The target is a phosphoribosyltransferase domain-containing protein from bacteria.

Target sequence: MPKHSLDVPIPDRVAAGRALSELLAGQGGPQTLVLALPRGGVPVAFEVALALDCPLDLMLVRKLGVPGHSELAMGAIASGGVRVLNEDILRSLGIGEVAIDAVERRETEELARRERVYRGERPMPEVKGKRVILVDDGIATGATMRAAVQAVRKLGAAHVTVAVPVGAQETLAVLRHEADEVICPLVPEPLWAIGRWYRDFSQTSDEEVIDLLRRAWERPIA

Starting minibinder: MVELPRKDQKKLARLILKRVFKTTKLDVDKNLPDILMGFVRIAKKSKDPEILREYRRFEREEKKNQ

This is the structural model for those sequences.
């Protein structure tokens, strides 16, 4: 029996978020926090947070790329002041502290800049003790989502759910070992690109992100 | 054996580690989930004929397993 009805290709991120919220039924509540990976995750997460009647906020993640080979991450930084390093990669590739500091400083500056664009003066919500639902519009390689999972765990999340409308089987398998739960209704093989599975996958603007967050934050909470 | 790294994935990863990063220290089996896609992207863009040949072999094997 299918878990829900989801048109393929998915009409847009709004439809995707509504489909996800059906699969997430019962996970809402005052201790549940929906965190969107911007930008495309925000319209999806907005629909989830609305349906579950729980708070919405952002989880910004920036990779710390290996110097000279930025395609390979040696770690990440994330909202809430969290850093994760892959010690095996650092040690094995001989990446020294000066190089790490330089990359981290630059990425920290950019993360802070993006935080101000989306959040203004609003503080990061308390993650400790919460059931966190991390949302994006899809997962191909999953590097950003995997870093987000590690980040919310370091921030003290009590339970971590990854929820995306479409994702690659191999990446989802890895995430199931790292998160407490992974919800993904569409797992095409081959995936090729996330956008292939959406009818409308136009770029989500900064203005749209800001508007959706403002609307979510103006909603009364239980 | 579904969750274990495949021989072709490990071979490509070891080649990139040796030829690009000049090391054999990284435990490929343990770290494959963190490094594979970065290494595949490095291999795809490489000008090294041996890396390109192994990338194409890896790509053929991946298609067989779809």
């Amino acid at each position: 029996m299918p878990k829900h009805s989801l048109d393929v290709p998915i009409p847009d991120r709004v439809a995707a978020g509504r489909a996800l919220s059906e699969l997430l039924a019962g996970q809402g509540g005052p201790q549940t926090l929906v965190l969107a990976l911007p930008r495309g995750g925000v319209p999806v997460a907005f629909e989830v947070a609305l349906a579950l009647d729980c708070p919405l906020d952002l989880m910004l993640v920036r990779k710390l790329g290996v110097p000279g080979h930025s395609e390979l991450a040696m770690g990440a930084i994330a909202s809430g002041g969290v850093r994760v390093l892959n010690e095996d990669i650092l040690r094995s590739l001989g990446i020294g502290e000066v190089a790490i500091d330089a990359v981290e400083r630059r990425e920290t500056e950019e993360l802070a800049r993006r935080e101000r664009v989306y959040r203004g003066e609003r503080p990061m919500p308390e993650v400790k003790g919460k059931r966190v639902i991390l949302v994006d519009d899809g997962i191909a390689t999953g590097a950003t989502m995997r870093a987000a999972v590690q980040a919310v765990r370091k921030l003290g999340a009590a339970h971590v759910t990854v929820a995306v409308p479409v994702g690659a089987q191999e990446t989802l398998a890895v995430l199931r070992h790292e998160a407490d739960e992974v919800i993904c209704p569409l797992v095409p093989e081959p995936l090729w690109a996330i956008g292939r599975w959406y009818r409308d996958f136009s770029q989500t603007s900064d203005e749209e992100v800001i508007d959706l967050l403002r609307r979510a934050w103006e909603r009364p909470i239980a | 054996m579904v969750e274990l790294p495949r021989k072709d994935q490990k071979k490509l990863a070891r080649l990139i580690l040796k030829r690009v990063f000049k090391t054999t220290k990284l435990d490929v089996d343990k770290n494959l989930p963190d490094i594979l896609m970065g290494f595949v992207r490095i291999a795809k863009k490489s000008k090294d004929p041996e890396i390109l040949r192994e990338y194409r072999r890896f790509e053929r094997e991946e298609k067989k397993n779809q």

Every structure and binding outcome here is predicted by computation; none is measured.

## Round 1

The binder's Lys30 and Asp34 form salt bridges with target Asp88 and Arg146, respectively, and Asp34 hydrogen-bonds to target Asn86. Its Met37 and Gln66 only graze the target. Does Lys30Leu/Asp34Leu/Met37Lys/Gln66Glu leave binding unchanged?

Result: No, predicted binding drops sharply, and the binder cannot be placed reliably. Leucine cannot form either salt bridge, a likely cause, though no edit is isolated.

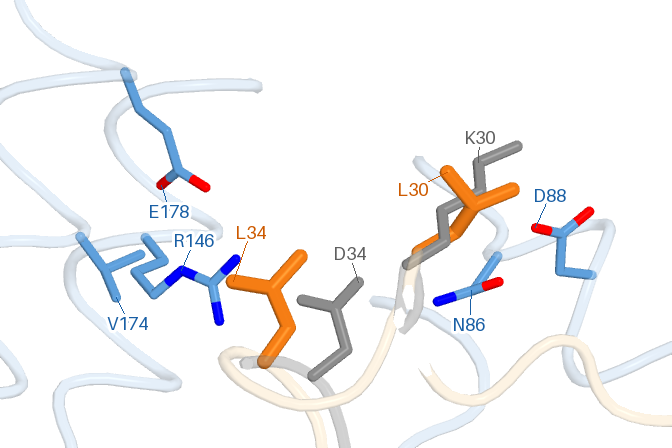
Asp34Leu/Lys30Leu overlaid on the earlier pose, with old side chains gray, new ones orange, and target residues, including Asn86, Asp88 and Arg146, blue. In every panel, a dashed line is a polar contact in that particular model; a bond that most other predictions lack is treated as absent in the text.

## Round 2

Binder Lys25 touches target Ser92, Leu26 rests against target Asp88, Ile89 and Ser92, Lys30 has its salt bridge, and Glu3 has no regular partner. How does Glu3Asp/Lys25Arg/Leu26Gln/Lys30Gln stack up against the baseline, still the starting design?

Result: Far behind in predicted binding, with no dependable placement. The glutamines may sacrifice both hydrophobic packing and charge pairing.

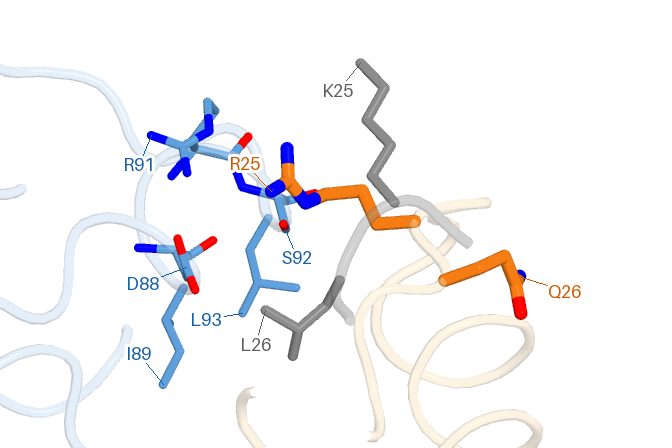
Leu26Gln/Lys25Arg overlaid on the earlier pose, near target Asp88, Ile89 and Ser92.

## Round 3

If we make Glu3Asp alone, at that unengaged binder loop position, do we lose affinity?

Result: No, predicted affinity is kept, and the baseline stays. Asp3 merely brushes target Pro190, so the previous loss probably comes from the other edits.

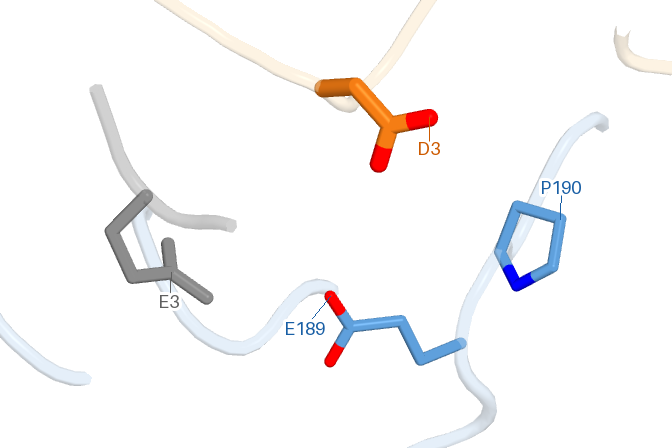
Glu3Asp near target Glu189 and Pro190, with the old binder overlaid on the new pose.

## Round 4

Binder Pro33, in helix 2, hydrogen-bonds through its backbone to target Arg146. What is your call on Pro33Glu: keep, cut or indifferent?

Result: Cut; predicted binding worsens greatly, and the docking is uncertain. That bond needs no particular side chain, so proline may matter for local shape.

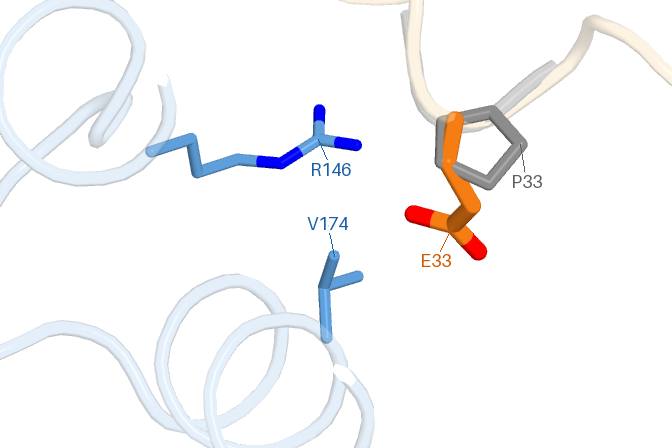
Pro33Glu overlaid on the earlier pose, near target Arg146 and Val174.

## Round 5

Binder Phe21 nestles among target His69, Leu72 and Leu93, while Leu17 grazes target Leu93 and Ile42 meets target Glu71. What does Leu17Glu/Phe21Tyr/Ile42Leu do to the interaction?

Result: It greatly loosens the modelled interaction, leaving no trustworthy pose. A charge and a hydroxyl may be unwelcome beside the target's leucines.

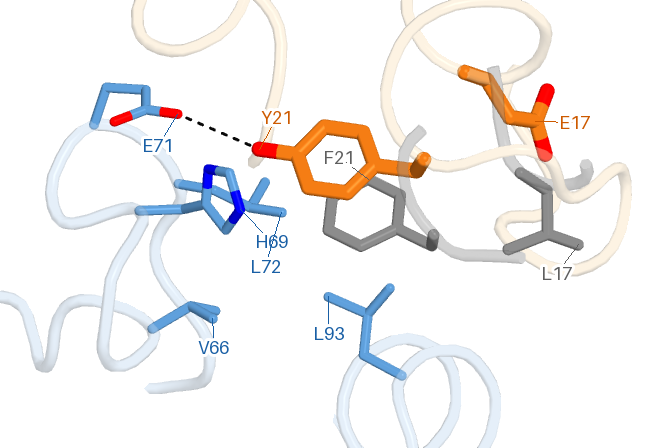
Phe21Tyr/Leu17Glu with target His69, Leu72 and Leu93.

## Round 6

Glu3Ile/Phe21Leu/Lys25Ser/Lys30Tyr replaces the binder's free Glu3, that same aromatic ring, and the lysines touching target Ser92 and Asp88. Might this variant bind more poorly?

Result: Yes, much poorer binding is expected, and no clear arrangement emerges. Losing the ring and the salt bridge together is a plausible cause.

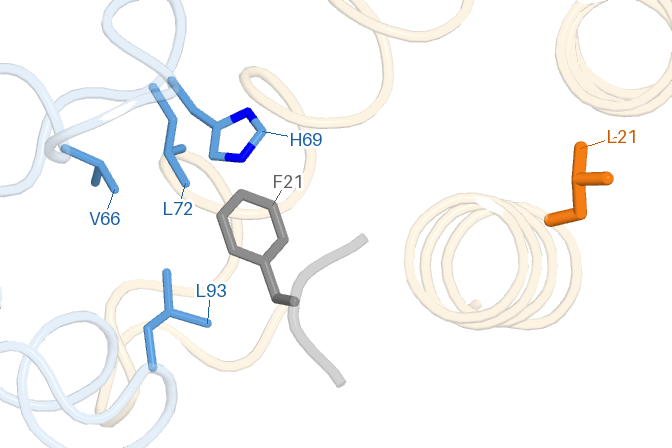
Phe21Leu overlaid on the earlier pose, near target His69, Leu72 and Leu93.

## Round 7

Binder Glu3 still lacks a lasting contact. Does Glu3Phe leave binding unchanged?

Result: No, predicted binding goes up, and this becomes the baseline. Phe3 lies against target Pro190 and Trp192, whose rings probably suit an aromatic neighbour better than an acid.

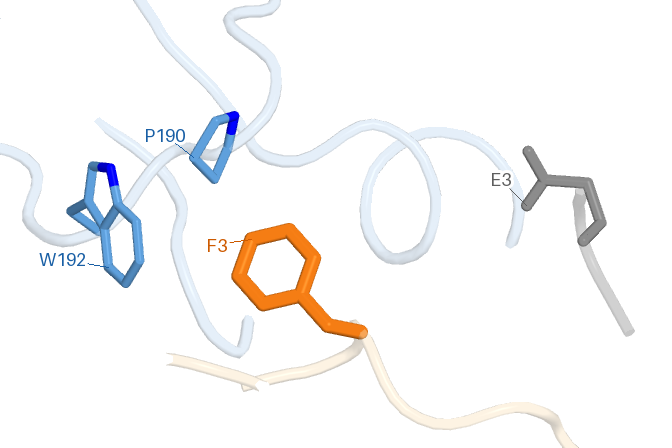
Glu3Phe near target Pro190 and Trp192, with the old binder overlaid on the new pose.

## Round 8

Binder Val20 touches target His69, Asn31 hydrogen-bonds to target Asp88, and Val2 is unengaged. How does Val2Ile/Val20Leu/Asn31Val compare with the baseline?

Result: Far behind in predicted binding, without a credible pose. Valine cannot make asparagine's side-chain hydrogen bond, which may explain the loss.

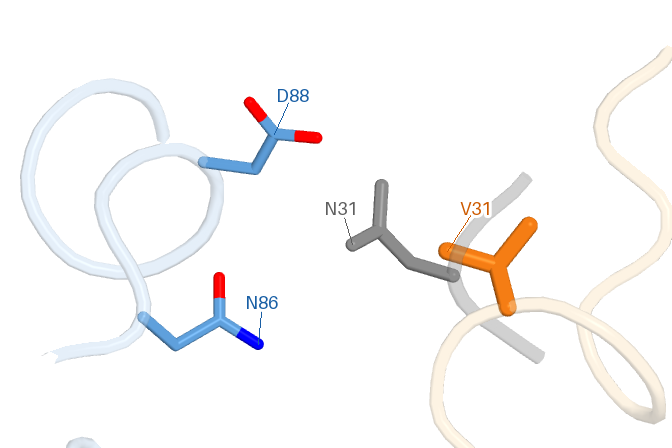
Asn31Val overlaid on the earlier pose, near target Asn86 and Asp88.

## Round 9

Binder Phe3 and Glu62 now both touch target Trp192, and Phe39 meets target Leu72. If we make Phe3Tyr/Phe39Tyr/Glu62Asp, do we lose affinity?

Result: Yes, predicted affinity falls steeply, and placement becomes unreliable. A hydroxyl beside target Leu72 or a shorter reach toward Trp192 could be responsible.

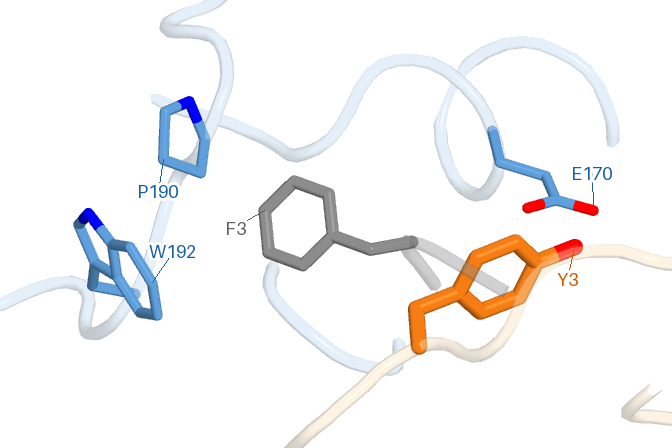
Phe3Tyr overlaid on the earlier pose, near target Glu170, Pro190 and Trp192.

## Round 10

The binder's Lys63, in helix 3, has no consistent target contact. Your call on Lys63Ile: keep, cut or indifferent?

Result: Indifferent; predicted binding is flat, and the baseline stays. Isoleucine finds no partner either, which probably explains why.

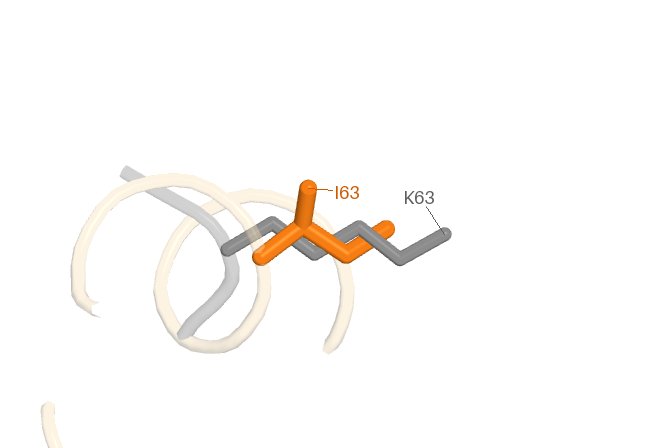
Binder Lys63Ile, old binder overlaid on the new pose, with no target residue close enough to draw.

## Round 11

Binder Met37, in helix 2, now leans against target Thr141. What does Met37Glu do to the interaction?

Result: It tightens the modelled interaction and is carried forward. Glu37 retains the contact and adds a hydrogen bond to target Thr141, suggesting this site rewards a polar partner.

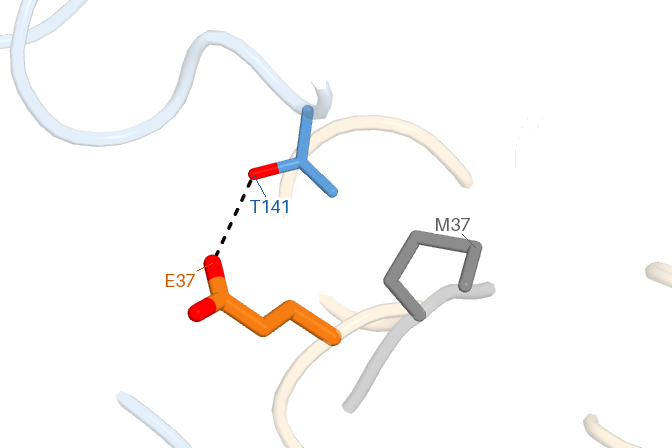
Met37Glu beside target Thr141.

## Round 12

Binder Ile16, in helix 1, and Ile51 and Phe58, in helix 3, make no sustained target contact. Might Ile16Val/Ile51Val/Phe58Met bind more poorly?

Result: No, it is predicted to bind better and becomes the baseline. The new residues remain off the interface, so their contacts do not explain the gain. Elsewhere, binder Pro33 reaches target Val174, and Gln66 replaces Asn65 against target Trp192, perhaps through repacking of the helices.

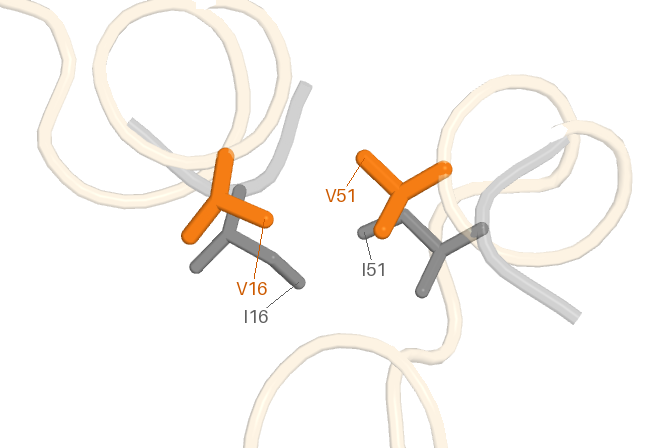
Ile16Val/Ile51Val, with no target residue close enough to draw.

## Round 13

Binder Val2 now touches target Thr141, Phe39 meets target Leu72, Asn65 skims target Trp192, and Lys7 is unengaged. Does Val2Ile/Lys7Ser/Phe39Val/Asn65Arg leave binding unchanged?

Result: No, predicted binding rises, and all four edits join the baseline. The partners stay the same, though Val39 only grazes target Leu72. The larger Ile2 may fit better, but the contacts offer no clear explanation.

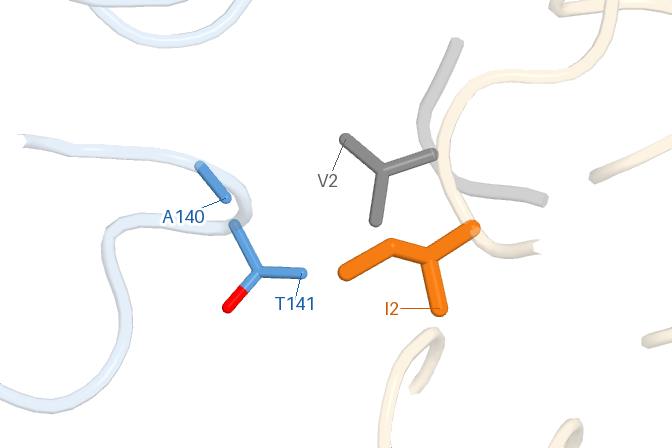
Val2Ile near target Ala140 and Thr141, with the old binder overlaid on the new pose.

## Round 14

Binder Arg6, Val20, Lys30 and Pro33 contact target Glu170, His69, Asp88 and Arg146, respectively. How does Arg6Leu/Val20Phe/Lys30Arg/Pro33Thr stack up against the baseline?

Result: Far behind in predicted binding. The first three positions keep their partners, but Thr33 only brushes target Arg146 and nearby residues. Losing proline is again a suspect, though not isolated here.

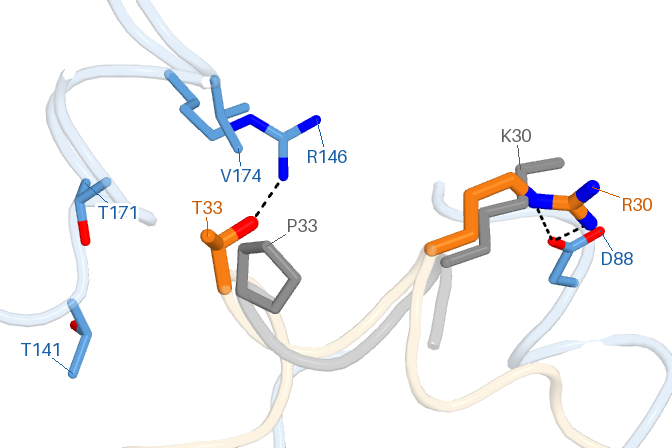
Pro33Thr/Lys30Arg with target Asp88, Arg146 and Val174.

## Round 15

Binder Asn31 hydrogen-bonds to target Asn86 and Asp88, and Glu62 rests on target Trp192. Binder Thr23 grazes target Ser92 and Leu93, while Gly38 skims target Glu71 and Leu72. If we make Thr23Ser/Asn31Val/Gly38Asp/Glu62Gln, do we lose affinity?

Result: Yes, predicted affinity falls sharply. Ser23 gains a hydrogen bond to target Ser92, and Asp38 bonds with target Lys63 and the Ala73 backbone. However, Val31 loses its hydrogen bonds and binder Ile35 leaves target Ile89, losses that apparently outweigh the gains.

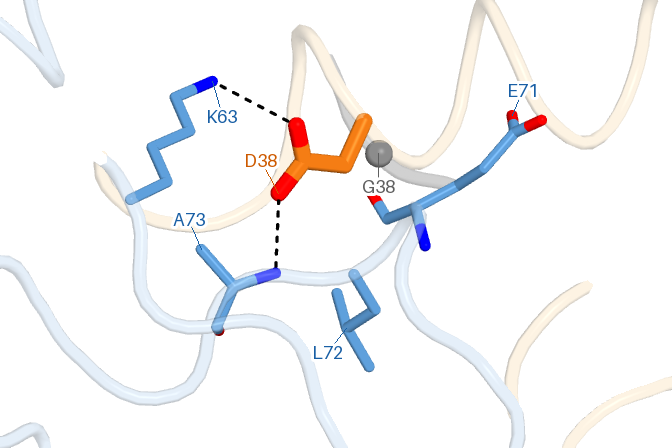
Gly38Asp with target Lys63, Glu71, Leu72 and Ala73.

## Round 16

Binder Phe3 lies against target Leu191 and Trp192, Phe21 against target His69, Leu72 and Leu93, and Arg65 grazes target Trp192. Your call on Phe3Tyr/Phe21Leu/Arg65Met: keep, cut or indifferent?

Result: Indifferent; predicted binding is flat, so the baseline stands. Tyr3 hydrogen-bonds to the target backbone at Trp192 and Ala193, and Met65 settles against that tryptophan, but Leu21 retains only target His69. Gains and losses may cancel. Neither Tyr3 nor Leu21 is necessarily ruinous, despite rounds 9 and 6.

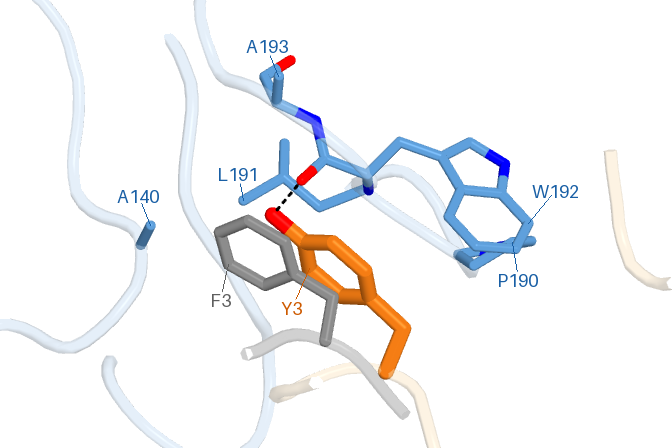
Phe3Tyr with target Pro190, Leu191, Trp192 and Ala193.

## Round 17

Binder Glu62, in helix 3, rests against target Trp192. What does Glu62Leu do to the interaction?

Result: Nothing notable; the modelled interaction holds, and the edit is not adopted. Leu62 keeps the contact, suggesting that it needs no charge. A new salt bridge between binder Lys45 and target Glu71 brings no evident benefit.

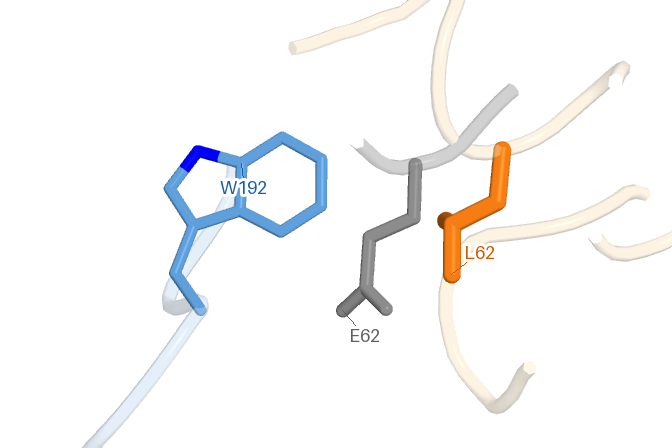
Glu62Leu beside target Trp192.

## What the target wants

The best design comes from round 13 and is predicted to bind far better than the start. It carries Val2Ile/Glu3Phe/Lys7Ser/Ile16Val/Met37Glu/Phe39Val/Ile51Val/Phe58Met/Asn65Arg.

Final sequence: MIFLPRSDQKKLARLVLKRVFKTTKLDVDKNLPDILEGVVRIAKKSKDPEVLREYRRMEREEKKRQ

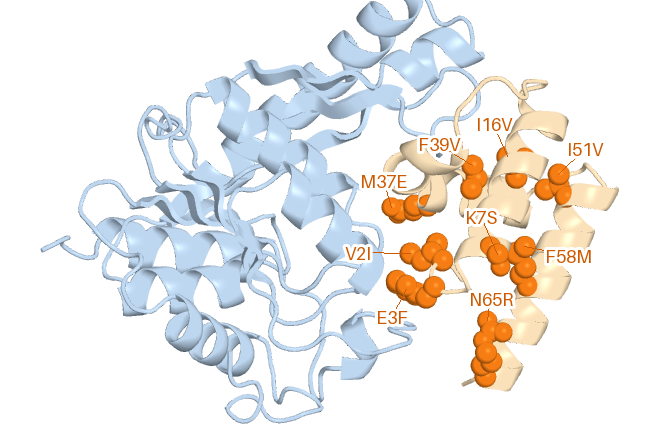
The final complex, with the target pale blue, the binder pale orange, and side chains that differ from the start as orange spheres.

The predictions favor hydrophobic side chains at two target patches. An aromatic ring at binder position 3 covers target Leu191 and Trp192, while binder Val20, Phe21, Leu26 and Ile35 cover target His69, Leu72, Ile89 and Leu93.

Along helix 2, they favor matched polar partners: Lys30 for target Asp88, Asn31 for target Asn86 and Asp88, and Asp34 for target Asn86 and Arg146. Binder Glu37, first bonded to target Thr141, pairs with target Lys63 in the final model. Single edits support Phe3, Pro33 and Glu37; the other preferences are inferred from contacts and grouped edits.

The predictions argue against replacing binder Pro33, trading helix 2's polar partners for hydrophobic residues, or adding polar groups beside the target's leucines.